Biochemist: The starting design is a nanobody against a bacterial DUF2023 domain-containing protein.

Target: MKVLAHHIYEYKKGLRSLVLHTLDASYEAEAVRRLERNNISYLIRRVNKRKINIFFGNKACVHVVTSFGDKPLNAFTPEEDFILGIMLGYNRTEQCKRYLARKEIFEIEAETARDLSFLPSGSLEKTG

Nanobody: EVQLVESGGRLVRTGGSLRLSCAASGYTSSTYLMGWFRQAPGKEREVVAAISLFLGKTWYADSVKGRFTISRDNAKNTVYLQMNSLKPEDTAVYYCARANYFGPGDTDPAYYNYWGQGTQVTVSS

Predicted structure:
Amino acid sequence: MKVLAHHIYEYKKGLRSLVLHTLDASYEAEAVRRLERNNISYLIRRVNKRKINIFFGNKACVHVVTSFGDKPLNAFTPEEDFILGIMLGYNRTEQCKRYLARKEIFEIEAETARDLSFLPSGSLEKTG
Amino acid sequence: EVQLVESGGRLVRTGGSLRLSCAASGYTSSTYLMGWFRQAPGKEREVVAAISLFLGKTWYADSVKGRFTISRDNAKNTVYLQMNSLKPEDTAVYYCARANYFGPGDTDPAYYNYWGQGTQVTVSS
């Protein structure tokens, strides 16, 4: 909770437009209470039973994150991941490099999946 | 996929009361804000009231403060709008809306992700 308080301070000073903070799920109610009392826009995404991600800050930035859908960060497209990194204030050049690397990996995986969908089935198994 | 269904709109006389209901289905655990909007013919859609689903914090348009009350029943995934002391100016199609995040005092329809089909409220003089 001390780290959350520091992130709220940074946001209120205008140093950050969007914050992503990971918390133990047991702190969700307290975190939400602080954000709502401070009139800060937020979104909760559950990582697993023990951890949550809190996106908070400018309501336009939070709204953009909601538009990506209810999915884990590792399921973001290269475009969504890039947009998020820019909103979080990460180094723009490094985010561009990350985007290019992920775009190649993403495209290779999509081509492989399409190729496998054309494979004939049924000739390999006698029992089903 | 989230679906919102409004009900309860009808014709009422000036000074009357009416209760609108909004039932949500296909719901995710991430809903933090629900609201009521209205749109009269030839006008832009405007906020009427909103409620946060965690703290129950409410917001009202100045034109309805003291007359309208928003409430929720989380067990039924339903939000209500109690409308009292109705005026002809309250005549509109009323829409229920939902956002998958908390935006305090959010009066801009563009920030709501899901919308119902609307229910007509007509207040006769």
């Amino acid at each position: 909770m001390k780290v959350l308080a520091h992130h709220i301070y940074e946001y209120k000073k205008g140093l950050r437009s969007l914050v992503l903070h990971t918390l133990d799920a047991s702190y969700e109610a307290e975190a939400v209470r602080r954000l709502e009392r401070n009139n800060i826009s937020y979104l909760i995404r559950r990582v697993n039973k023990r951890k949550i991600n809190i996106f908070f800050g400018n309501k336009a930035c939070v709204h953009v994150v909601t538009s990506f859908g209810d999915k884990p960060l590792n399921a973001f497209t290269p475009e969504e991941d890039f947009i998020l990194g820019i909103m979080l204030g990460y180094n723009r050049t490094e985010q561009c490099k990350r985007y290019l690397a992920r775009k190649e990996i993403f495209e290779i995986e999509a081509e492989t999946a399409r190729d496998l969908s054309f494979l004939p089935s049924g000739s390999l198994e006698k029992t089903g | 996929e989230v679906q919102l269904v409004e009900s309860g709109g009808r014709l009422v006389r000036t000074g009357g009361s009416l209760r609108l209901s909004c039932a949500a289905s296909g719901y995710t655990s991430s809903t933090y804000l629900m609201g009521w909007f209205r749109q009269a013919p030839g006008k832009e859609r405007e906020v009427v009231a909103a409620i946060s689903l965690f703290l129950g914090k409410t917001w009202y348009a100045d034109s309805v403060k003291g007359r309208f009350t928003i409430s929720r029943d989380n067990a039924k995934n339903t939000v209500y709008l109690q409308m009292n002391s109705l005026k002809p100016e309250d005549t509109a199609v009323y829409y229920c809306a939902r956002a998958n995040y908390f935006g305090p005092g959010d009066t801009d329809p563009a920030y709501y992700n899901y919308w119902g089909q609307g229910t007509q409220v007509t207040v006769s003089s």

How does it sit?

Structural biologist: Numbering each chain sequentially, the binder's CDR2 meets the target helix carrying Glu36, CDR1 rests on the strand from Tyr42 to Ile44, and CDR3 reaches across that strand to the helix carrying His63. All structures and binding changes here are computed, not measured.

Biochemist: Binder Leu55 touches target Glu36, Tyr101 touches target Leu43, Val62, His63 and Thr66, and Phe102 touches target Glu36, Ile40 and Tyr42. How would isoleucine, aspartate and methionine in their respective places change the interaction?

Structural biologist: They would weaken it, by prediction. No reliable pose emerges, so the new contacts are unknown. Losing both aromatic rings may remove important packing, but no single mutation can be blamed.

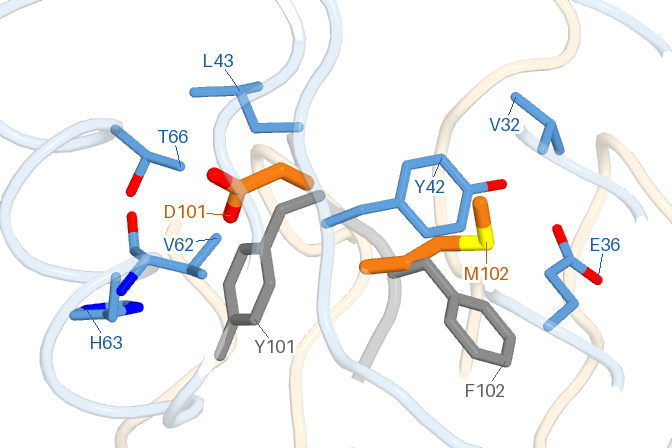
Aspartate in place of Tyr101 and methionine in place of Phe102, overlaid on the parent's pose, with old side chains gray, new ones orange and target residues, including Tyr42 and His63, blue. The close-ups each come from a single predicted structure, whose polar contacts are dashed; the text follows the consensus of the predictions, so the two can differ.

Biochemist: What happens to binding with tryptophan in place of Phe54, which rests on target Ala29 and Val32?

Structural biologist: Predicted binding deteriorates, and the nanobody's placement becomes uncertain. This small hydrophobic patch may not accommodate the larger indole.

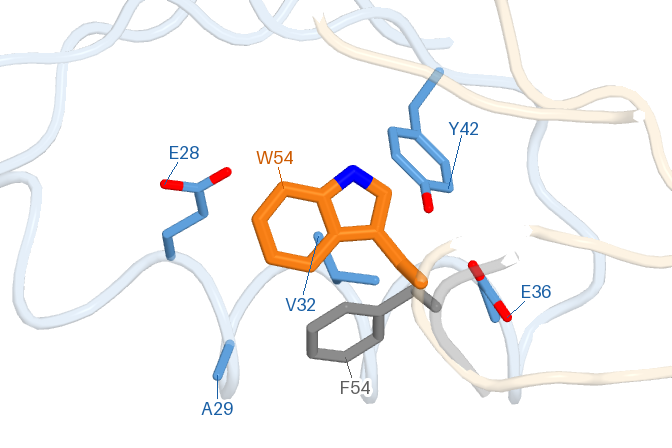
Tryptophan in place of Phe54, near target Ala29 and Val32.

Biochemist: Leu55 lies against target Glu36. Tell me what asparagine in its place does to affinity.

Structural biologist: It lowers predicted affinity, leaving no dependable pose. Leucine probably covers the nonpolar stem of the glutamate better than a polar amide can.

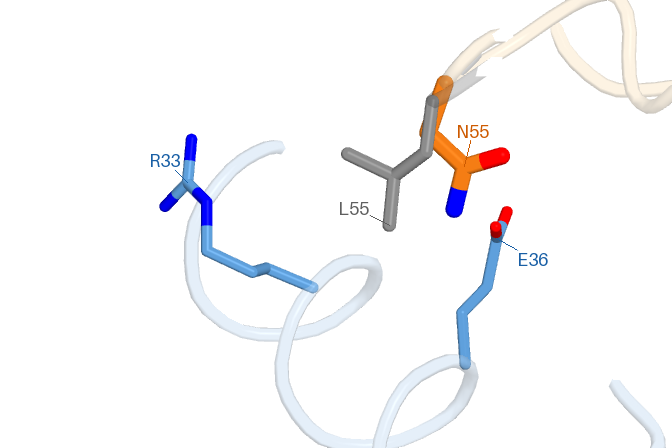
Asparagine in place of Leu55, overlaid on the parent's pose beside target Arg33 and Glu36.

Biochemist: Besides its packing, Tyr101 hydrogen-bonds to target His63. How would glutamine in its place change the interaction?

Structural biologist: It would be expected to weaken it, and the binding geometry is unresolved. Glutamine can hydrogen-bond too, so the likely loss is the broad ring spanning the target's strand and helix.

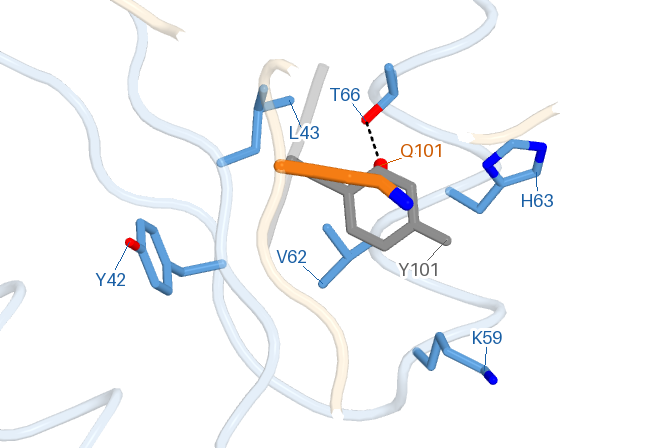
Glutamine in place of Tyr101, with target Leu43, Val62, His63 and Thr66.

Biochemist: What happens with threonine in place of Ala110, whose backbone hydrogen-bonds to target His63?

Structural biologist: Modelled binding stays about level, and the mutation isn't kept. Threonine only grazes His63, suggesting that the backbone bond contributes little.

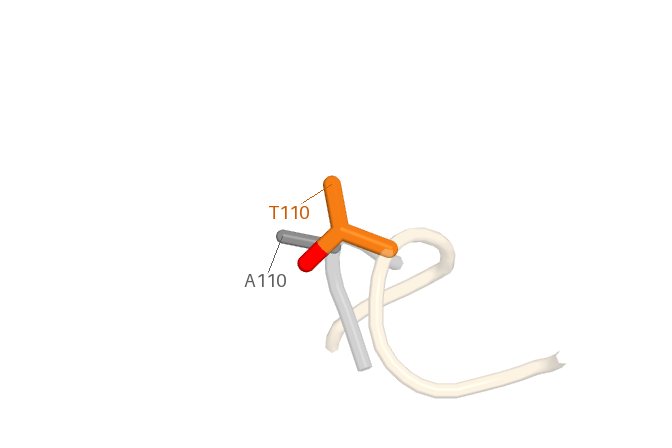
Threonine in place of Ala110, with no target residue close enough to draw.

Biochemist: Lys57 hydrogen-bonds to target Asn39 and the Glu36 backbone, Phe102 pairs backbones with target Tyr42, and Tyr111 leans on target Lys59 and His63. Tell me what tyrosine, histidine and phenylalanine in their respective places do to affinity.

Structural biologist: They lower computed affinity. Without a trustworthy pose I can't separate their effects, though the smaller, more polar histidine may pack less well than Phe102.

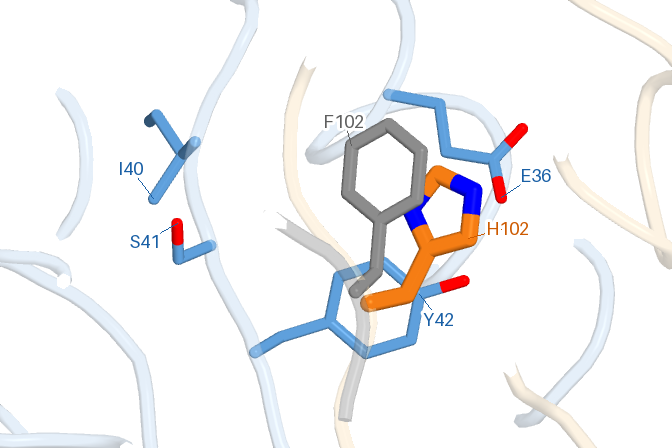
Histidine in place of Phe102, with target Glu36, Ile40 and Tyr42.

Biochemist: Ser52 hydrogen-bonds to target Glu36. How would asparagine in its place change the interaction?

Structural biologist: It would weaken the modelled interaction, with no clear docking arrangement. Serine's short hydroxyl side chain probably meets the carboxylate at a distance the longer amide can't match.

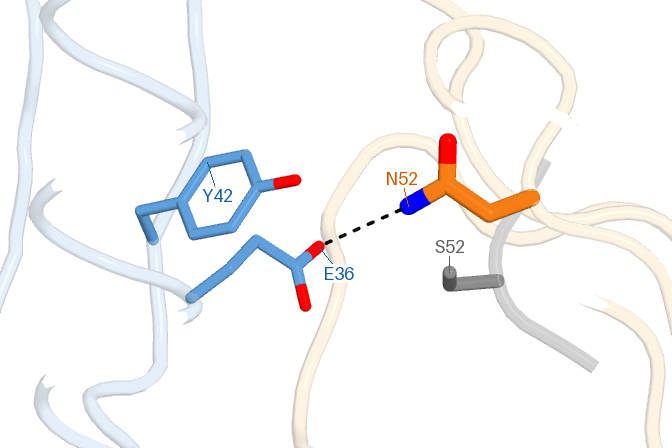
Asparagine in place of Ser52, near target Glu36 and Tyr42.

Biochemist: Tyr32 lies on target Tyr42 and Ile44, while Ser52 and Phe102 both contact target Glu36. What happens with leucine in place of Tyr32, glutamate in place of Ser52 and histidine in place of Phe102?

Structural biologist: Binding is predicted to deteriorate, and no convincing complex forms. Glutamate could repel target Glu36, although the other mutations may matter as much.

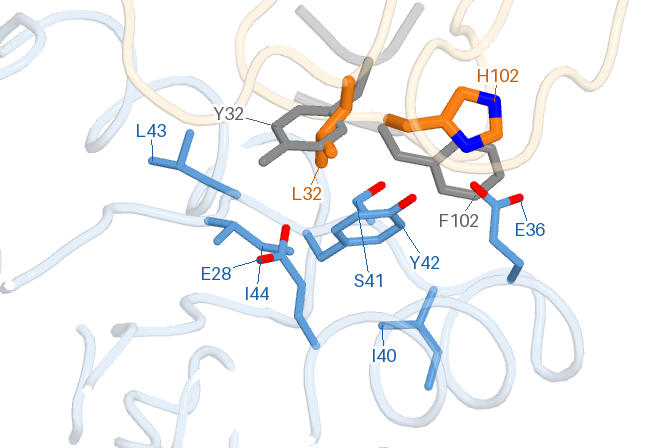
Histidine in place of Phe102 and leucine in place of Tyr32, with target Glu36, Tyr42 and Ile44.

Biochemist: Tyr32 and Phe102 share target Tyr42, and Ala110 bonds to target His63. Tell me what arginine, valine and glycine in their respective places do to affinity.

Structural biologist: They lower expected affinity. The pose is too uncertain to read contacts from, but removing both rings around target Tyr42 plausibly costs packing.

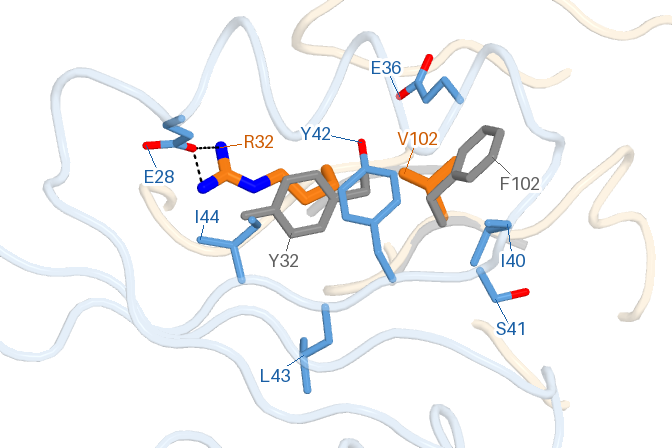
Valine in place of Phe102 and arginine in place of Tyr32, with target Ile40, Tyr42 and Ile44.

Biochemist: Ser52 and Leu55 meet target Glu36, and Tyr111 meets target Lys59 and His63. How would threonine, isoleucine and asparagine in their respective places change the interaction?

Structural biologist: They would weaken it in the prediction, so the starting design remains the parent. No pose is secure. Branching near the backbone might crowd target Glu36, or the lost ring might matter.

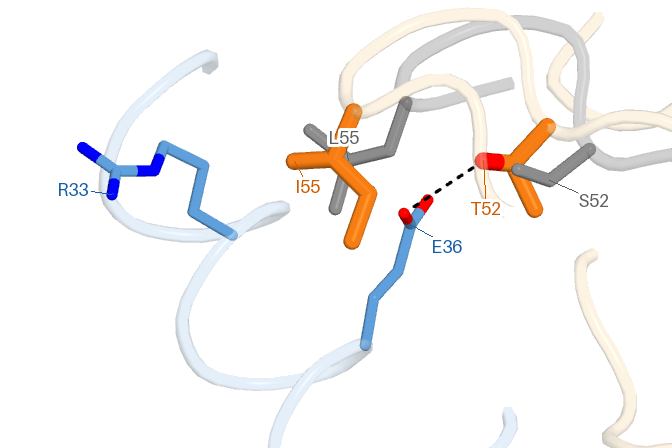
Isoleucine in place of Leu55 and threonine in place of Ser52, with target Arg33 and Glu36.

Biochemist: Ser30 has no steady target contact, Lys57 bonds to target Glu36 and Asn39, and Gly103 brushes target Ser41. What happens with tyrosine, glutamine and threonine in their respective places?

Structural biologist: Predicted binding improves greatly, and this variant becomes the parent. Tyr30 packs against target Ile44, Thr103 hydrogen-bonds to target Ser41, and the unchanged Tyr32 gains a hydrogen bond to the target's Ile44 backbone. Gln57 only skims target Glu36. The gains in and beside the strand probably outweigh the lost lysine bonds, though the credit can't be divided.

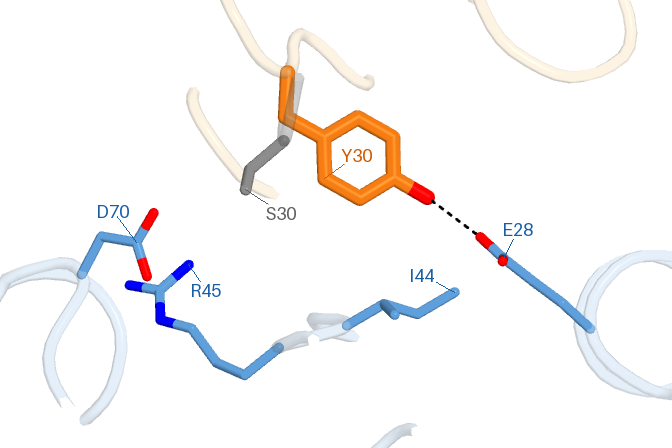
Tyrosine in place of Ser30, with target Glu28, Ile44 and Arg45.

Biochemist: Now Gln57 skims target Glu36, Phe102 rests on target Glu36 and Tyr42, and Thr103 bonds to target Ser41. Tell me what lysine, tyrosine and serine in their respective places do to affinity.

Structural biologist: They raise computed affinity, and all are carried forward. Lys57 regains its bond to target Asn39, and Tyr102 keeps the ring packing and backbone pairing. Ser103 still bonds to target Ser41 and also touches target Lys59, while binder Pro104 settles against Ser41. A closer fit to this polar loop may explain the joint gain.

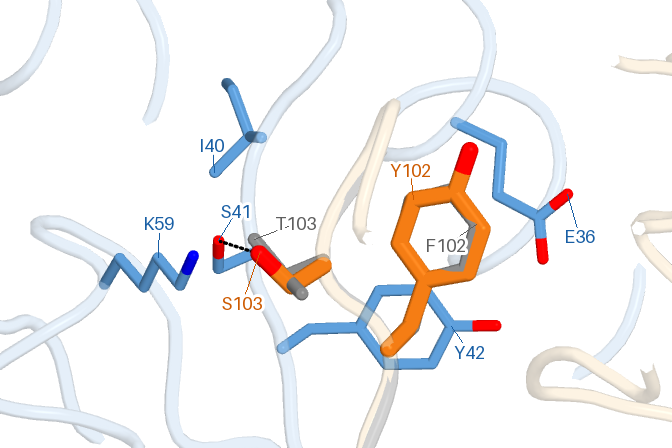
Tyrosine in place of Phe102 and serine in place of Thr103, with target Glu36, Ser41, Tyr42 and Lys59.

Biochemist: Ser52 bonds to target Glu36, Phe54 covers target Ala29, Val32 and Arg33, and Tyr101 spans target Leu43 and the His63 helix. How would arginines in place of Ser52 and Phe54, with leucine in place of Tyr101, change the interaction?

Structural biologist: They would sharply weaken the predicted interaction, leaving no credible pose. Long, charged arginines probably suit neither serine's small space nor the patch beside target Arg33, and leucine lacks tyrosine's reach and hydroxyl.

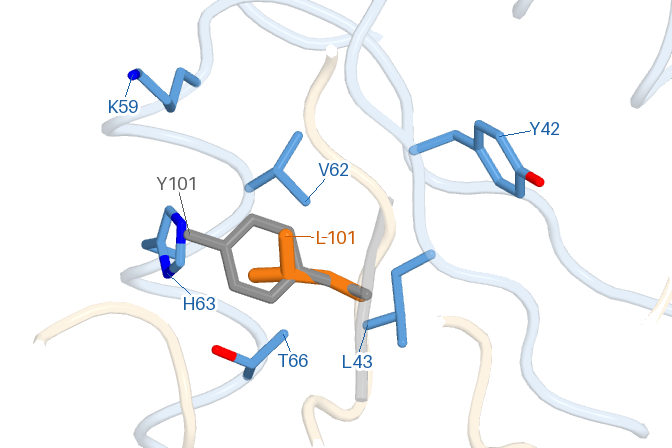
Leucine in place of Tyr101, with target Leu43, Val62, His63 and Thr66.

Biochemist: In this parent, Tyr30 only brushes target Glu28. What happens with asparagine in its place?

Structural biologist: Modelled binding improves, making this variant the parent. Asn30 has no lasting target contact, while binder Tyr101 adds packing against target Lys59. The contacts don't clearly explain the gain.

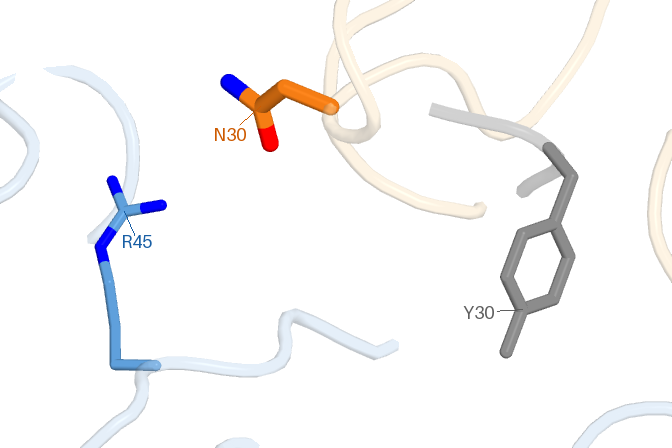
Asparagine in place of Tyr30 near target Arg45, with the earlier binder overlaid on the new pose.

Biochemist: Tyr32 rests on target Tyr42 and bonds to the target's Ile44 backbone. Tell me what valine in its place does to affinity.

Structural biologist: It lowers predicted affinity greatly. Valine loses both contacts, presumably because it is too short and has no hydroxyl. New contacts elsewhere, including binder Thr31 against target Ile44, don't compensate.

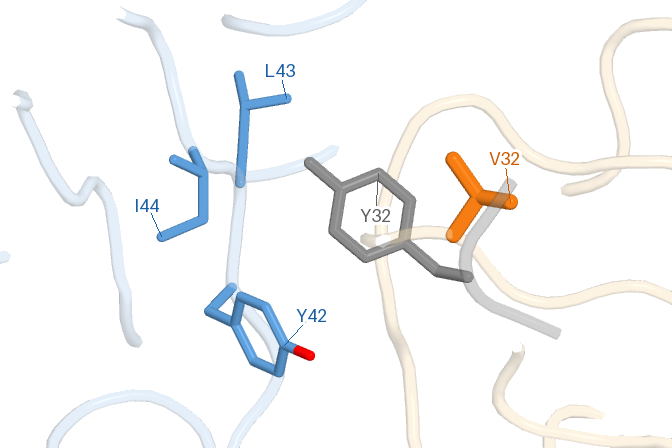
Valine in place of Tyr32, with target Tyr42, Leu43 and Ile44.

Biochemist: Ser103 now only lightly touches target Ser41 and Lys59. How would glutamate in its place change the interaction?

Structural biologist: It would weaken the computed interaction severely. Glu103 lies against target Asn39 and bonds through its backbone to target Ser41. However, binder Tyr32 loses its bond to target Ile44, and binder Tyr101 and Tyr102 lose their packing against target Lys59 and Ile40, respectively. The longer side chain probably shifts the whole fit.

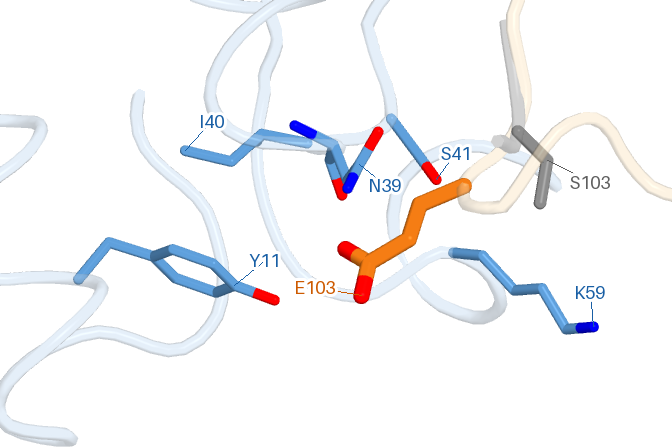
Glutamate in place of Ser103, with target Asn39, Ser41 and Lys59.

Biochemist: What happens with phenylalanine in place of Tyr32, which contacts target Tyr42 and the Ile44 backbone?

Structural biologist: Predicted binding deteriorates greatly. Phe32 keeps the ring yet holds no steady target contact, and added packing by binder Tyr111 doesn't make up for it. The hydroxyl's bond to the target backbone probably holds the ring in position.

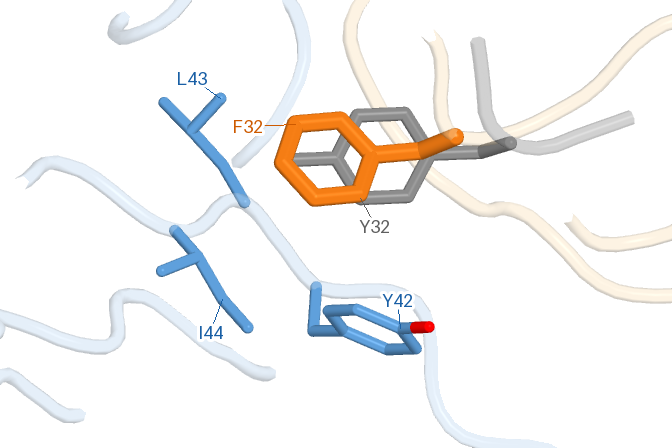
Phenylalanine in place of Tyr32, beside target Tyr42, Leu43 and Ile44.

Biochemist: Which design comes out best overall?

Structural biologist: The one with asparagine in place of Ser30, tyrosine in place of Phe102 and serine in place of Gly103. It is predicted to bind far better than the start, with a confidently modelled interface.

Its sequence: EVQLVESGGRLVRTGGSLRLSCAASGYTSNTYLMGWFRQAPGKEREVVAAISLFLGKTWYADSVKGRFTISRDNAKNTVYLQMNSLKPEDTAVYYCARANYYSPGDTDPAYYNYWGQGTQVTVSS

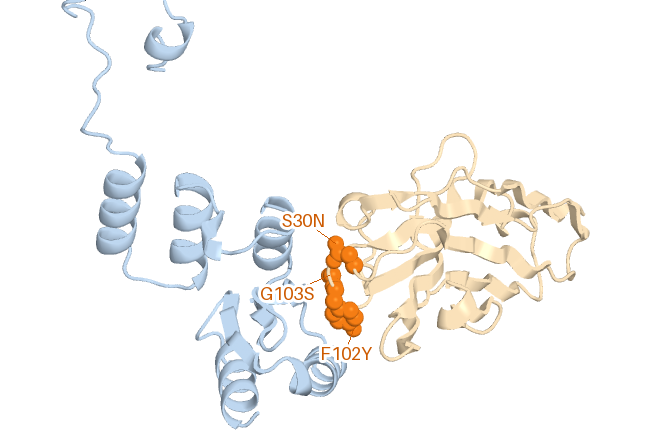
The whole final complex, with the target pale blue, the binder pale orange and side chains that differ from the start as orange spheres.

Biochemist: So what does this target want from a binder?

Structural biologist: The predictions favor aromatic side chains around its strand. Binder Tyr32 offers its hydroxyl to the target's Ile44 backbone, Tyr101 bridges target Leu43 and the His63 helix, and Tyr102 packs against and pairs backbones with target Tyr42, as phenylalanine also can.

Against the Glu36 helix, they favor the binder's small hydrogen-bonding Ser52 and hydrophobic Phe54 and Leu55. Binder Lys57 bonds to target Asn39 and binder Asp106 forms a salt bridge with target Lys59, though neither contribution is isolated. Binder position 103 suits a small residue such as serine, and position 30 needs no direct contact.

They argue against removing the hydroxyl at binder position 32 or the ring at 101, enlarging 52 or 54, making 55 polar, or putting a long acidic side chain at 103.